An antibody Fv against the bacterial mitomycin resistance protein

The starting design was an antibody Fv, modelled across a largely helical surface of the bacterial mitomycin resistance protein with both its heavy chain (HC) and light chain (LC) in contact. All structures and binding outcomes described here were computed, and none was measured.

Target sequence: MNSSRVPGEDSDLTELVNVGRSVARYFERIGITRIAQLVDQEPVDLYEQMSAAFGERLDPCLLDTVMSAVDQAEGRPARPWWHYTPQRKRLPAWRNR

Starting design: VH: QVQLQQSGPRLVRPSQTLSLTCAISGDSIGIPSRVWSWIRQSPSRGLEWLGRTHWDGEWNNKYAVSVESRITVNPDTSRNQFTLQLNSVTPEDTALYYCARLLGDEFFNNAFDYWGQGTLVTVSS VL: QSALTQPASVSGSPGQSITISCTGTSSDVGAFGFVHWYQQHPDKAPKVLLYEDDRRPSGVSSRFSGSKSGNTASLTISGLQAEDQADYHCQSDATATTVVFGGGTKLTVL

Predicted structure:
């Protein structure tokens, strides 16, 4: 994990659509500071790590944002985060949140 | 250009429900990137965030722990407005109430860039 | 529930610089979240001065600047002017969806 930098500072994550300084800090909290680190990640797992790091259940739309970030890191087209909301609501793991 | 116009009674008796409305112009309550909030201000507690709502195919509400058992925020897309209802009020709920819009489009917390004009609500018998 | 600590009042003369502190904990100001600042003139709603620690909205003078170190954020006003006399509030993100405010600071321009 590359965690020596100030959260959100020098992160290339903010080049992603839907990822501003706020979202970048959530990724950095779980050790993700570079777009390349998102490749092959499972969005639900990242969301769970973020929730654990903050000690609470985070807003469900954060998972939508993480889905967008992973898609973009894997070369798929950028979409608004709410494009992913229907996908999130159909996930079995999400229905238990 | 964006304006938040508040309305509602300025005097409420203890144990009753405080109800305020925030009407929106220059923006739309149903846009998923928009988060709408209620904040109050009193001499004893300063500014105090009460709750928020946003749309993602359904309304998602989050409330401050201090009031979560008594508060409801109700969006109304047909009138482009949202209301605050605070049940079982006491004199400690006397405050200047504001509605506000969250800055940005990431739905995460940020500053509040547009505020209503404020409504001073007195809870007194 | 815990409020951020701000000095109750500060004062300065026209042309001087002043700094208002906002101290919280490692769970709010010191966390990965942001601190925001508001100016509030009498009988007016708060107006955002700075957001995300140090960013200025369009139309806010460069005389207003922000910084954060550890559990303390600071608002600095340079070139103090009479119209800067107001209340100043800090806000920290308590979680992704909840916030906490400071107690407010009354700035007097002498």
């Amino acid at each position: 994990m590359n965690s020596s930098r100030v959260p959100g500072e020098d992160s290339d994550l903010t080049e992603l659509v839907n990822v501003g300084r706020s979202v970048a800090r959530y990724f950095e909290r779980i050790g993700i500071t570079r777009i390349a680190q998102l490749v092959d990640q499972e969005p639900v797992d990242l969301y769970e790590q973020m929730s654990a790091a903050f000690g609470e259940r985070l807003d469900p739309c954060l998972l939508d944002t993480v889905m967008s970030a992973v898609d973009q890191a894997e070369g798929r087209p950028a979409r608004p985060w709410w494009h992913y909301t229907p996908q999130r609501k159909r996930l079995p793991a999400w229905r238990n949140r | 250009q964006v304006q938040l116009q508040q309305s509602g009674p300025r005097l409420v008796r203890p144990s009753q429900t405080l109800s305020l409305t925030c009407a929106i112009s220059g923006d739309s309550i149903g846009i998923p990137s928009r988060v709408w909030s209620w904040i109050r201000q009193s001499p004893s507690r300063g500014l105090e965030w009460l709750g928020r709502t946003h749309w993602d195919g359904e309304w998602n509400n989050k409330y401050a722990v201090s009031v979560e058992s008594r508060i409801t925020v109700n969006p109304d897309t047909s009138r482009n407005q949202f209301t605050l209802q605070l049940n079982s009020v006491t004199p400690e709920d006397t405050a200047l109430y504001y509605c506000a819009r969250l800055l940005g489009d990431e739905f995460f917390n940020n500053a509040f860039d547009y505020w209503g004009q404020g409504t001073l609500v007195t809870v007194s018998s | 529930q815990s409020a951020l600590t701000q000095p109750a009042s500060v004062s300065g003369s026209p042309g001087q610089s002043i700094t208002i502190s906002c101290t919280g904990t490692s769970s709010d100001v010191g966390a990965f979240g942001f601190v925001h600042w508001y100016q509030q003139h009498p009988d007016k709603a708060p107006k955002v001065l700075l957001y995300e620690d140090d960013r200025r909205p369009s139309g806010v003078s460069s005389r207003f600047s922000g910084s954060k170190s550890g559990n303390t954020a600071s608002l600095t006003i340079s070139g103090l002017q009479a119209e800067d006399q107001a209340d100043y509030h800090c806000q920290s993100d308590a979680t992704a969806t909840t916030v906490v405010f400071g107690g407010g600071t009354k700035l007097t321009v002498l």

Binder residues carry the prefix HC or LC, and all others belong to the target. Numbering runs sequentially along each chain and follows no antibody scheme.

CDR-H2 met a charged region, where HC R52 and HC H54 engaged D59, while HC D56 and HC E58 faced the basic pair R88 and K89. CDR-H1 rested against W81 and W82, and CDR-H3 laid HC F107 and HC F108 over a patch that included V23, Y26 and L62. The light chain gathered around R21 and R25 and reached E56 through CDR-L3. Each trial modified the best design so far and was compared with it.

Trial 1. HC R52H + LC F32Y + LC T97Y altered three loops. HC R52 had formed a salt bridge with D59, LC F32 had lain against R25 and R29, and LC T97 had touched D59. For this variant, the predicted strength of binding shrank sharply, and the starting design was retained. No reliable pose emerged. Histidine, shorter than arginine and mostly neutral, would probably give up the salt bridge, but its effect could not be separated from that of the tyrosines.

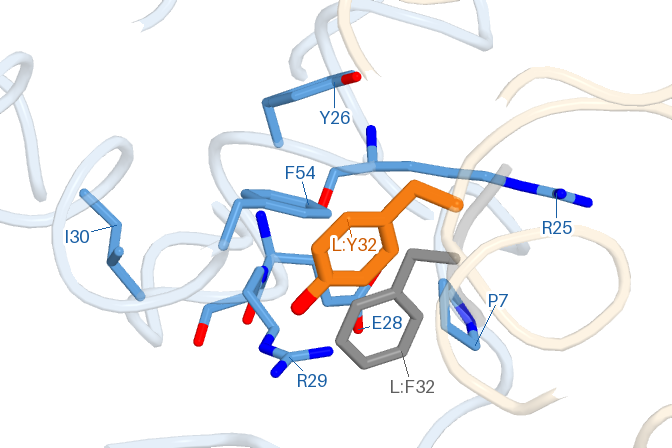
LC F32Y, overlaid on the earlier pose near R25, Y26 and R29, with the old side chain gray, the new one orange and target residues blue. Here and below, any dashes link polar atoms that lie close in one sampled model; the description keeps to bonds found in a majority of the models.

Trial 2. HC E58D shortened an acid that had leaned on K89 and paired with its charge. The variant outperformed the starting design in the predictions and was carried forward. Aspartate kept the salt bridge without the packing, and LC T97 eased away from D59. The shorter, less flexible side chain may have held the ion pair at a smaller cost in freedom of movement.

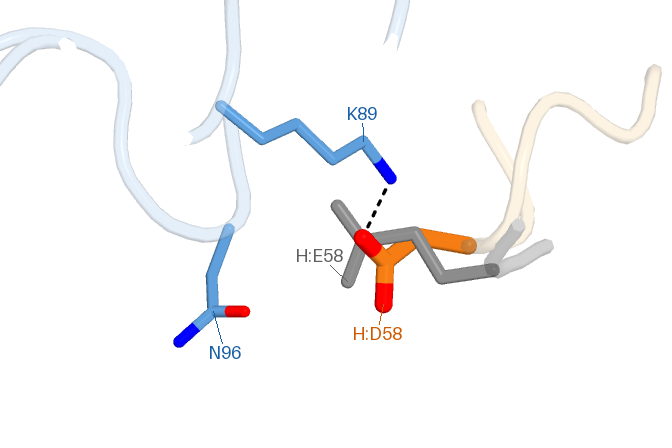
HC E58D beside target K89 and N96.

Trial 3. HC E106N replaced a CDR-H3 glutamate that had hydrogen-bonded to the backbone of G20 and touched G20 and V23. The substitution moved predicted binding little in either direction and was not kept. Asparagine made no lasting contact with the target, which suggested that the glutamate's interactions had been worth little overall.

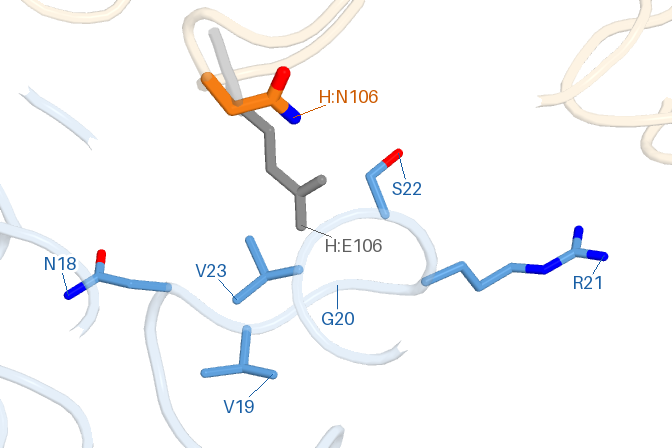
HC E106N near target G20, S22 and V23.

Trial 4. HC H54F exchanged a histidine that had hydrogen-bonded to D59 and rested on C61. Modelling indicated a far weaker interface, and histidine was retained. The variant could not be placed with confidence. Phenylalanine preserves a flat ring but lacks the ring nitrogens, so it probably left the D59 carboxylate facing a larger, nonpolar neighbour with no hydrogen bond to offer.

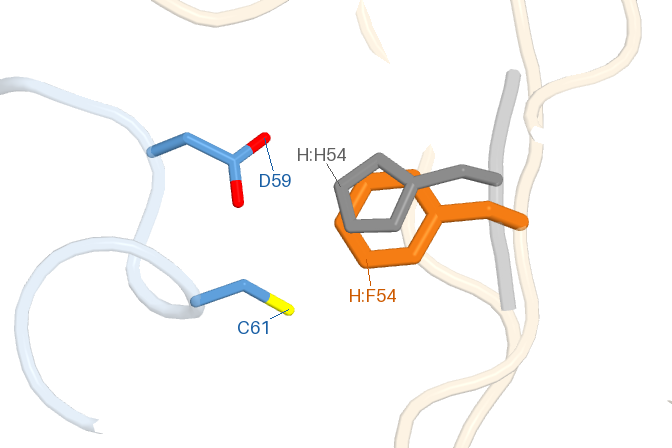
HC H54F with target D59 and C61.

Trial 5. LC F34A removed a CDR-L1 ring that had lain across R21, S22 and R25. Predicted affinity stood below that of the best design so far, and the variant was dropped. Alanine only grazed R25. The backbone hydrogen bond between LC F32 and R25 also disappeared, as did the salt bridge between LC E52 and R21. The ring seemed to have steadied both arginines for their other partners.

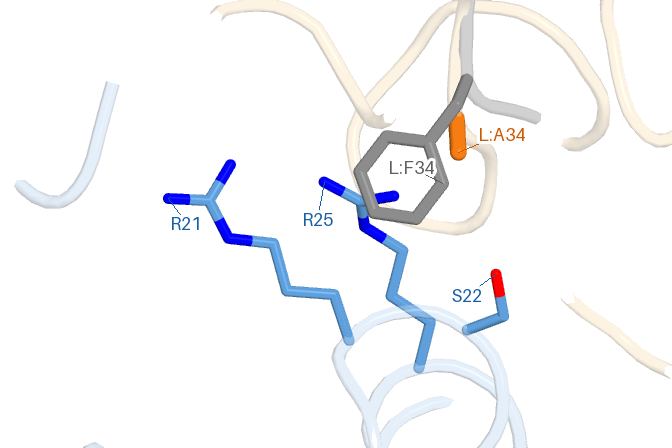
LC F34A facing target R21, S22 and R25.

Trial 6. HC D58Q + HC E106I + LC F34Y changed, respectively, the acid paired with K89, the glutamate beside G20 and V23, and the ring over R21, S22 and R25. Computed affinity decreased steeply, and none of the three was kept. With no dependable pose, the cause stayed uncertain. Loss of the charge facing K89 was plausible, as was crowding by the isoleucine or the added hydroxyl.

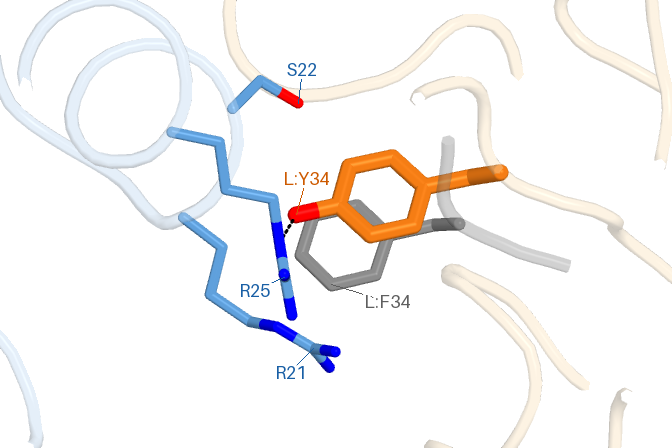
LC F34Y facing target R21, S22 and R25.

Trial 7. HC D56W + HC F107Y + LC E52Q involved both chains. HC D56 had formed salt bridges with R88 and K89, HC F107 had nestled among D59, C61, L62 and W81, and LC E52 had paired with R21. The expected strength of binding fell greatly, and the set was discarded. No trustworthy complex was obtained. Removing two acids from basic partners while adding bulk could have been responsible, although no single substitution could be blamed.

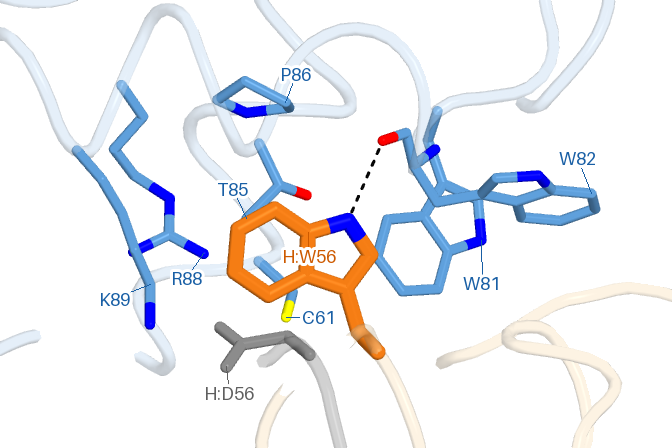
HC D56W among target C61, W81, T85, R88 and K89.

Trial 8. HC F108K put a flexible cation in place of the ring that had contacted V23, Y26 and L62. The variant was predicted to underperform the best design so far and was set aside. Lysine lay along S22 and Y26 but no longer reached V23 or L62, while LC F32 traded its hydrogen bond to R25 for contact with Y26. A charged chain was probably a poor cover for this hydrophobic patch.

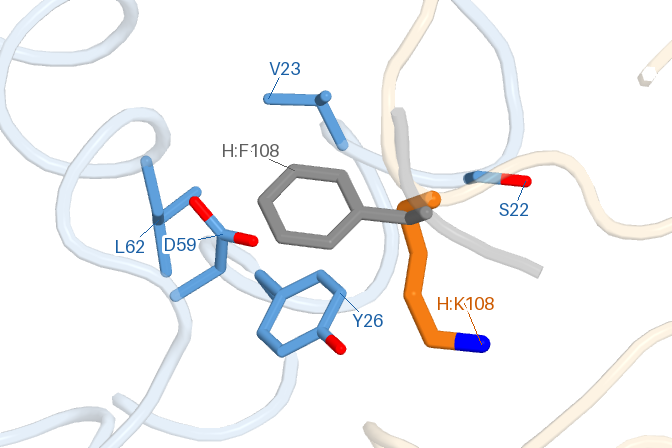
HC F108K near target S22, V23, Y26 and L62.

Trial 9. HC P32L + HC D56Y + HC F108L replaced the proline against W81 and W82, the acid paired with R88 and K89, and the ring on V23, Y26 and L62. Together they pushed predicted binding downward and were not adopted. HC L32 kept both tryptophan contacts. HC Y56 touched P60, C61, W81 and R97 but made no salt bridges, and HC D58 also lost its bridge to K89. HC L108 gained S22 but fell short of L62. These losses apparently outweighed new hydrogen bonds from HC N60 to D59 and from HC E106 to the V23 backbone.

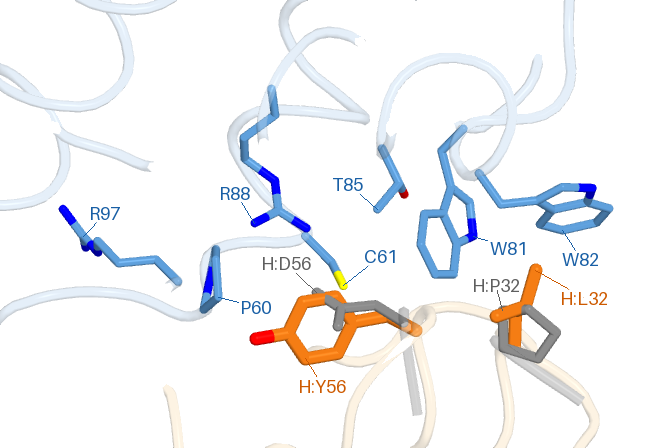
HC D56Y + HC P32L with target C61, W81, W82, R88 and R97.

Trial 10. HC D58Y placed an aromatic ring where aspartate had paired with K89. The modelled interface weakened, so aspartate stayed. Tyrosine rested against K89 without the salt bridge, and HC H54 lost its hydrogen bond to D59. Contact with the lysine seemed an inadequate replacement for complementing its charge.

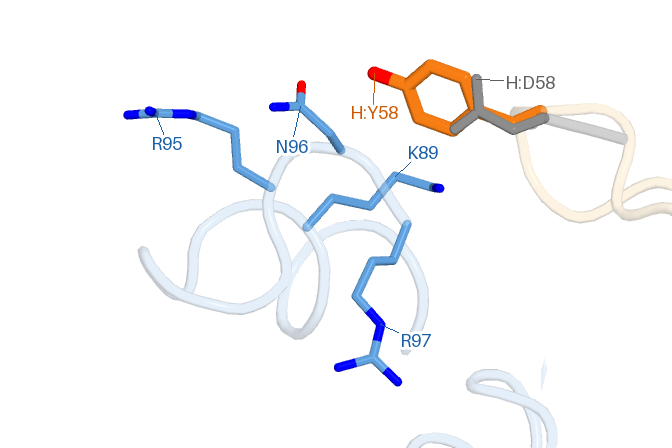
HC D58Y near target K89, R95, N96 and R97.

Trial 11. LC R55S removed a CDR-L2 arginine that had pressed against R21 despite their like charges. Predicted affinity stood about level with that of the best design so far, which was retained. Serine hydrogen-bonded to R21, and HC F108 gained contact with S22. The new bond and the relief from repulsion may simply have balanced the lost packing.

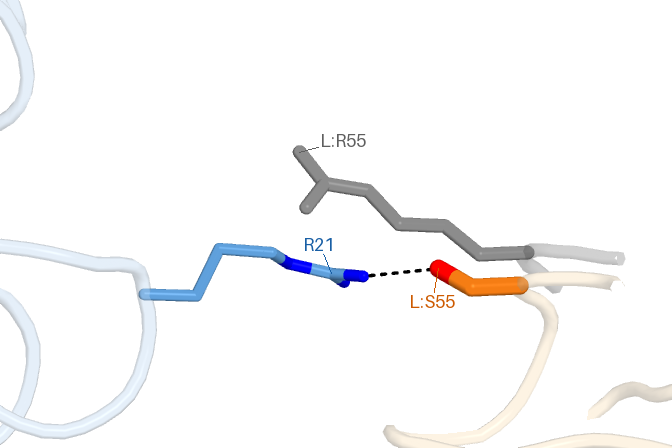
LC R55S beside target R21.

Trial 12. HC F108R substituted arginine for the phenylalanine on V23, Y26 and L62. Computed affinity decreased, and phenylalanine remained. Arginine contacted only S22, HC H54 lost its hydrogen bond to D59, and LC A96 parted from Y26. As with lysine, the likely difficulty was a strongly hydrated charge offered to a nonpolar surface.

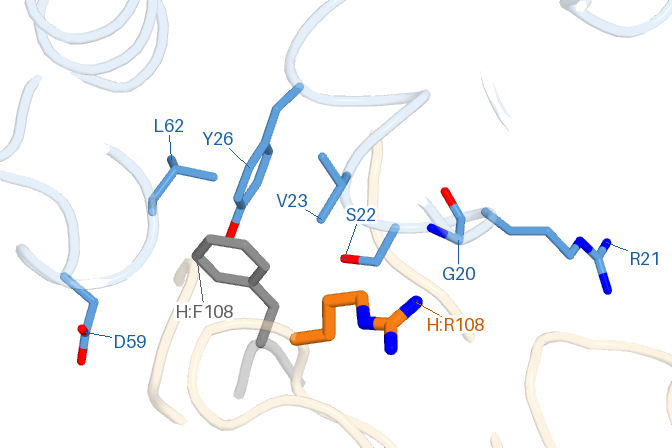
HC F108R near target S22, V23, Y26 and L62.

Trial 13. HC S33M + HC H54F + HC N109L made three polar positions hydrophobic. The serine had touched W82, the histidine had engaged D59 and C61, and the asparagine had merely brushed S22. The predicted strength of binding dropped steeply, and the set was rejected. No pose could be assigned with confidence. HC H54F alone had produced a large fall in trial 4 and could account for this one, leaving the other two substitutions unjudged.

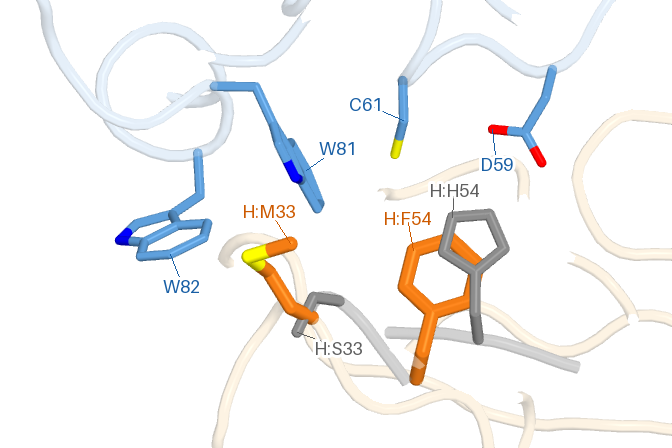
HC H54F + HC S33M with target D59, C61, W81 and W82.

Trial 14. HC P32E introduced an acid where proline had rested on W81 and W82. The variant roughly matched the best design so far in the predictions and was not carried forward. Glutamate touched both tryptophans, as leucine had, presumably through its methylene groups. This contact did not appear to require proline.

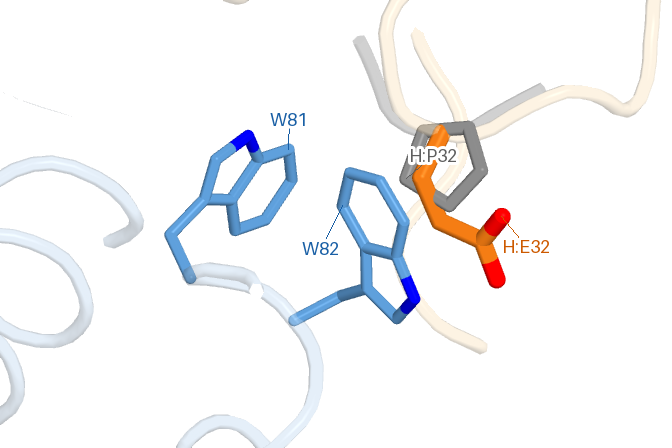
HC P32E against target W81 and W82.

Trial 15. LC T97S removed a methyl group from a CDR-L3 residue that by then only skimmed E56 and D59. It pushed predicted binding upward and joined HC E58D in the best design so far. Serine formed a hydrogen bond to E56. Without the branching methyl, the hydroxyl was probably freer to turn toward the carboxylate.

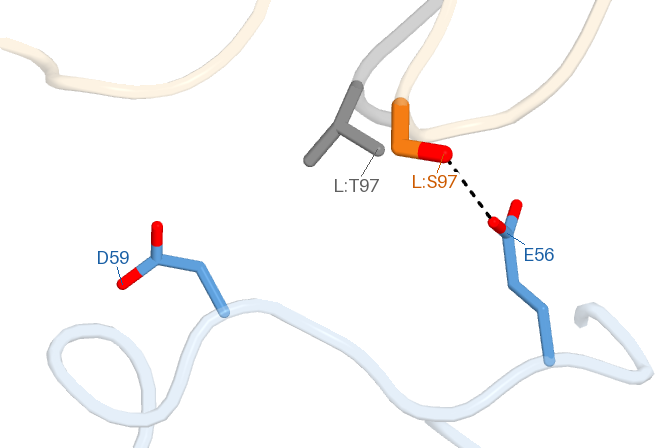
LC T97S near target E56 and D59.

Trial 16. LC A31R lengthened a CDR-L1 residue that had made no consistent contact with the target. Modelling left the interface about as strong as before, and the variant was not adopted. Arginine reached E28 and formed a salt bridge. Its benefit may have been offset by the cost of shedding water and ordering a long side chain.

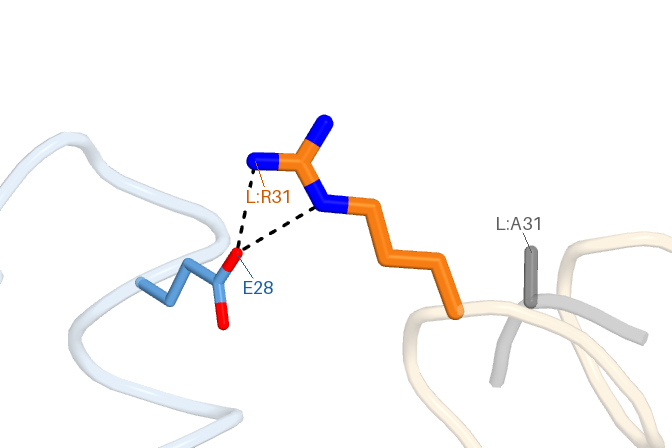
LC A31R beside target E28.

Trial 17. HC E106D + HC F107I + LC A31R shortened the acid at G20 and V23, replaced the ring among D59, C61, L62 and W81, and again extended the unengaged alanine. Predicted affinity stood above that of the best design so far, and all three were kept. HC D106 scarcely reached G20, HC I107 retained only W81, and LC R31 paired with E28. Elsewhere, backbone hydrogen bonds formed from HC F108 to S22 and from LC A94 to Y26, and LC T95 met target F54. Smaller CDR-H3 side chains may have let neighbouring residues settle closer. LC A31R alone had been neutral, so the gain could be assigned only to the combination.

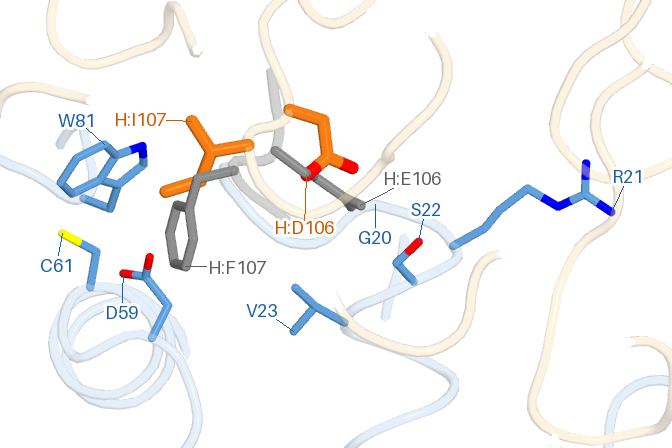
HC F107I + HC E106D with target G20, V23, D59, C61 and W81.

Trial 18. LC G33S added a side chain to a glycine whose backbone had hydrogen-bonded to R25. Computed affinity was roughly maintained, and glycine was kept. Serine made only glancing contact with R25, LC R31 lost its bridge to E28, and LC F32 gained contact with target F54. The loop appeared to have exchanged contacts of similar worth.

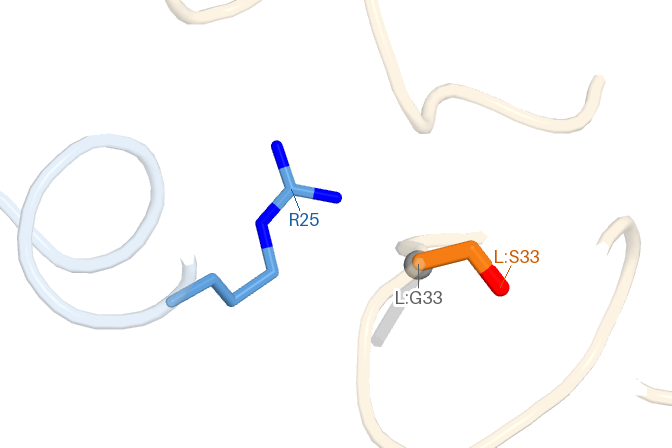
LC G33S beside target R25.

The best design overall came from trial 17 and carried HC E58D + HC E106D + HC F107I + LC A31R + LC T97S. Its predicted binding was far better than that of the starting design, and its interface was modelled with confidence.

Final design: VH: QVQLQQSGPRLVRPSQTLSLTCAISGDSIGIPSRVWSWIRQSPSRGLEWLGRTHWDGDWNNKYAVSVESRITVNPDTSRNQFTLQLNSVTPEDTALYYCARLLGDDIFNNAFDYWGQGTLVTVSS VL: QSALTQPASVSGSPGQSITISCTGTSSDVGRFGFVHWYQQHPDKAPKVLLYEDDRRPSGVSSRFSGSKSGNTASLTISGLQAEDQADYHCQSDATASTVVFGGGTKLTVL

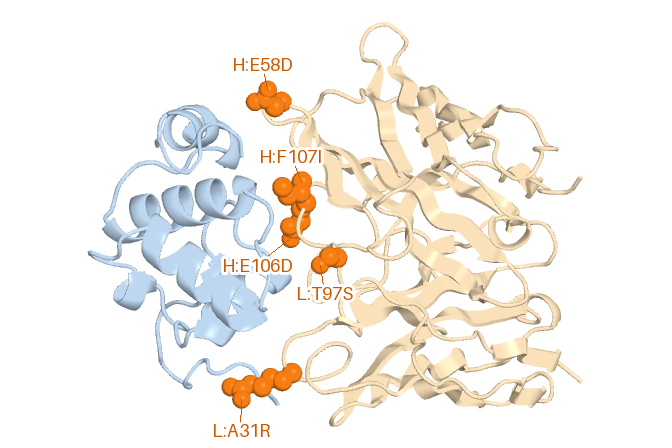
The final complex, with the target pale blue, the binder pale orange and side chains that differ from the start shown as orange spheres.

The predictions favored a polar CDR-H2 matched to the target's charges: HC R52 and HC H54 at D59, HC D56 at R88 and K89, and the short acid HC D58 at K89. Single substitutions supported the roles of HC H54 and HC D58, whereas HC R52 and HC D56 were changed only in combinations. Aromatic rings were preferred at HC F108, over V23, Y26 and L62, and at LC F34, against R21 and R25, with LC E52 and LC D54 supplying acids to R21. A small hydroxyl at LC S97 suited E56, while HC D106, HC I107 and LC R31 were favored as a group. HC P32, LC G33 and LC R55 each tolerated a replacement without gain. The changes to avoid, on these predictions, were a nonpolar ring in place of HC H54, a positive charge in place of HC F108, removal of the LC F34 ring, and loss of the acids facing R88 and K89.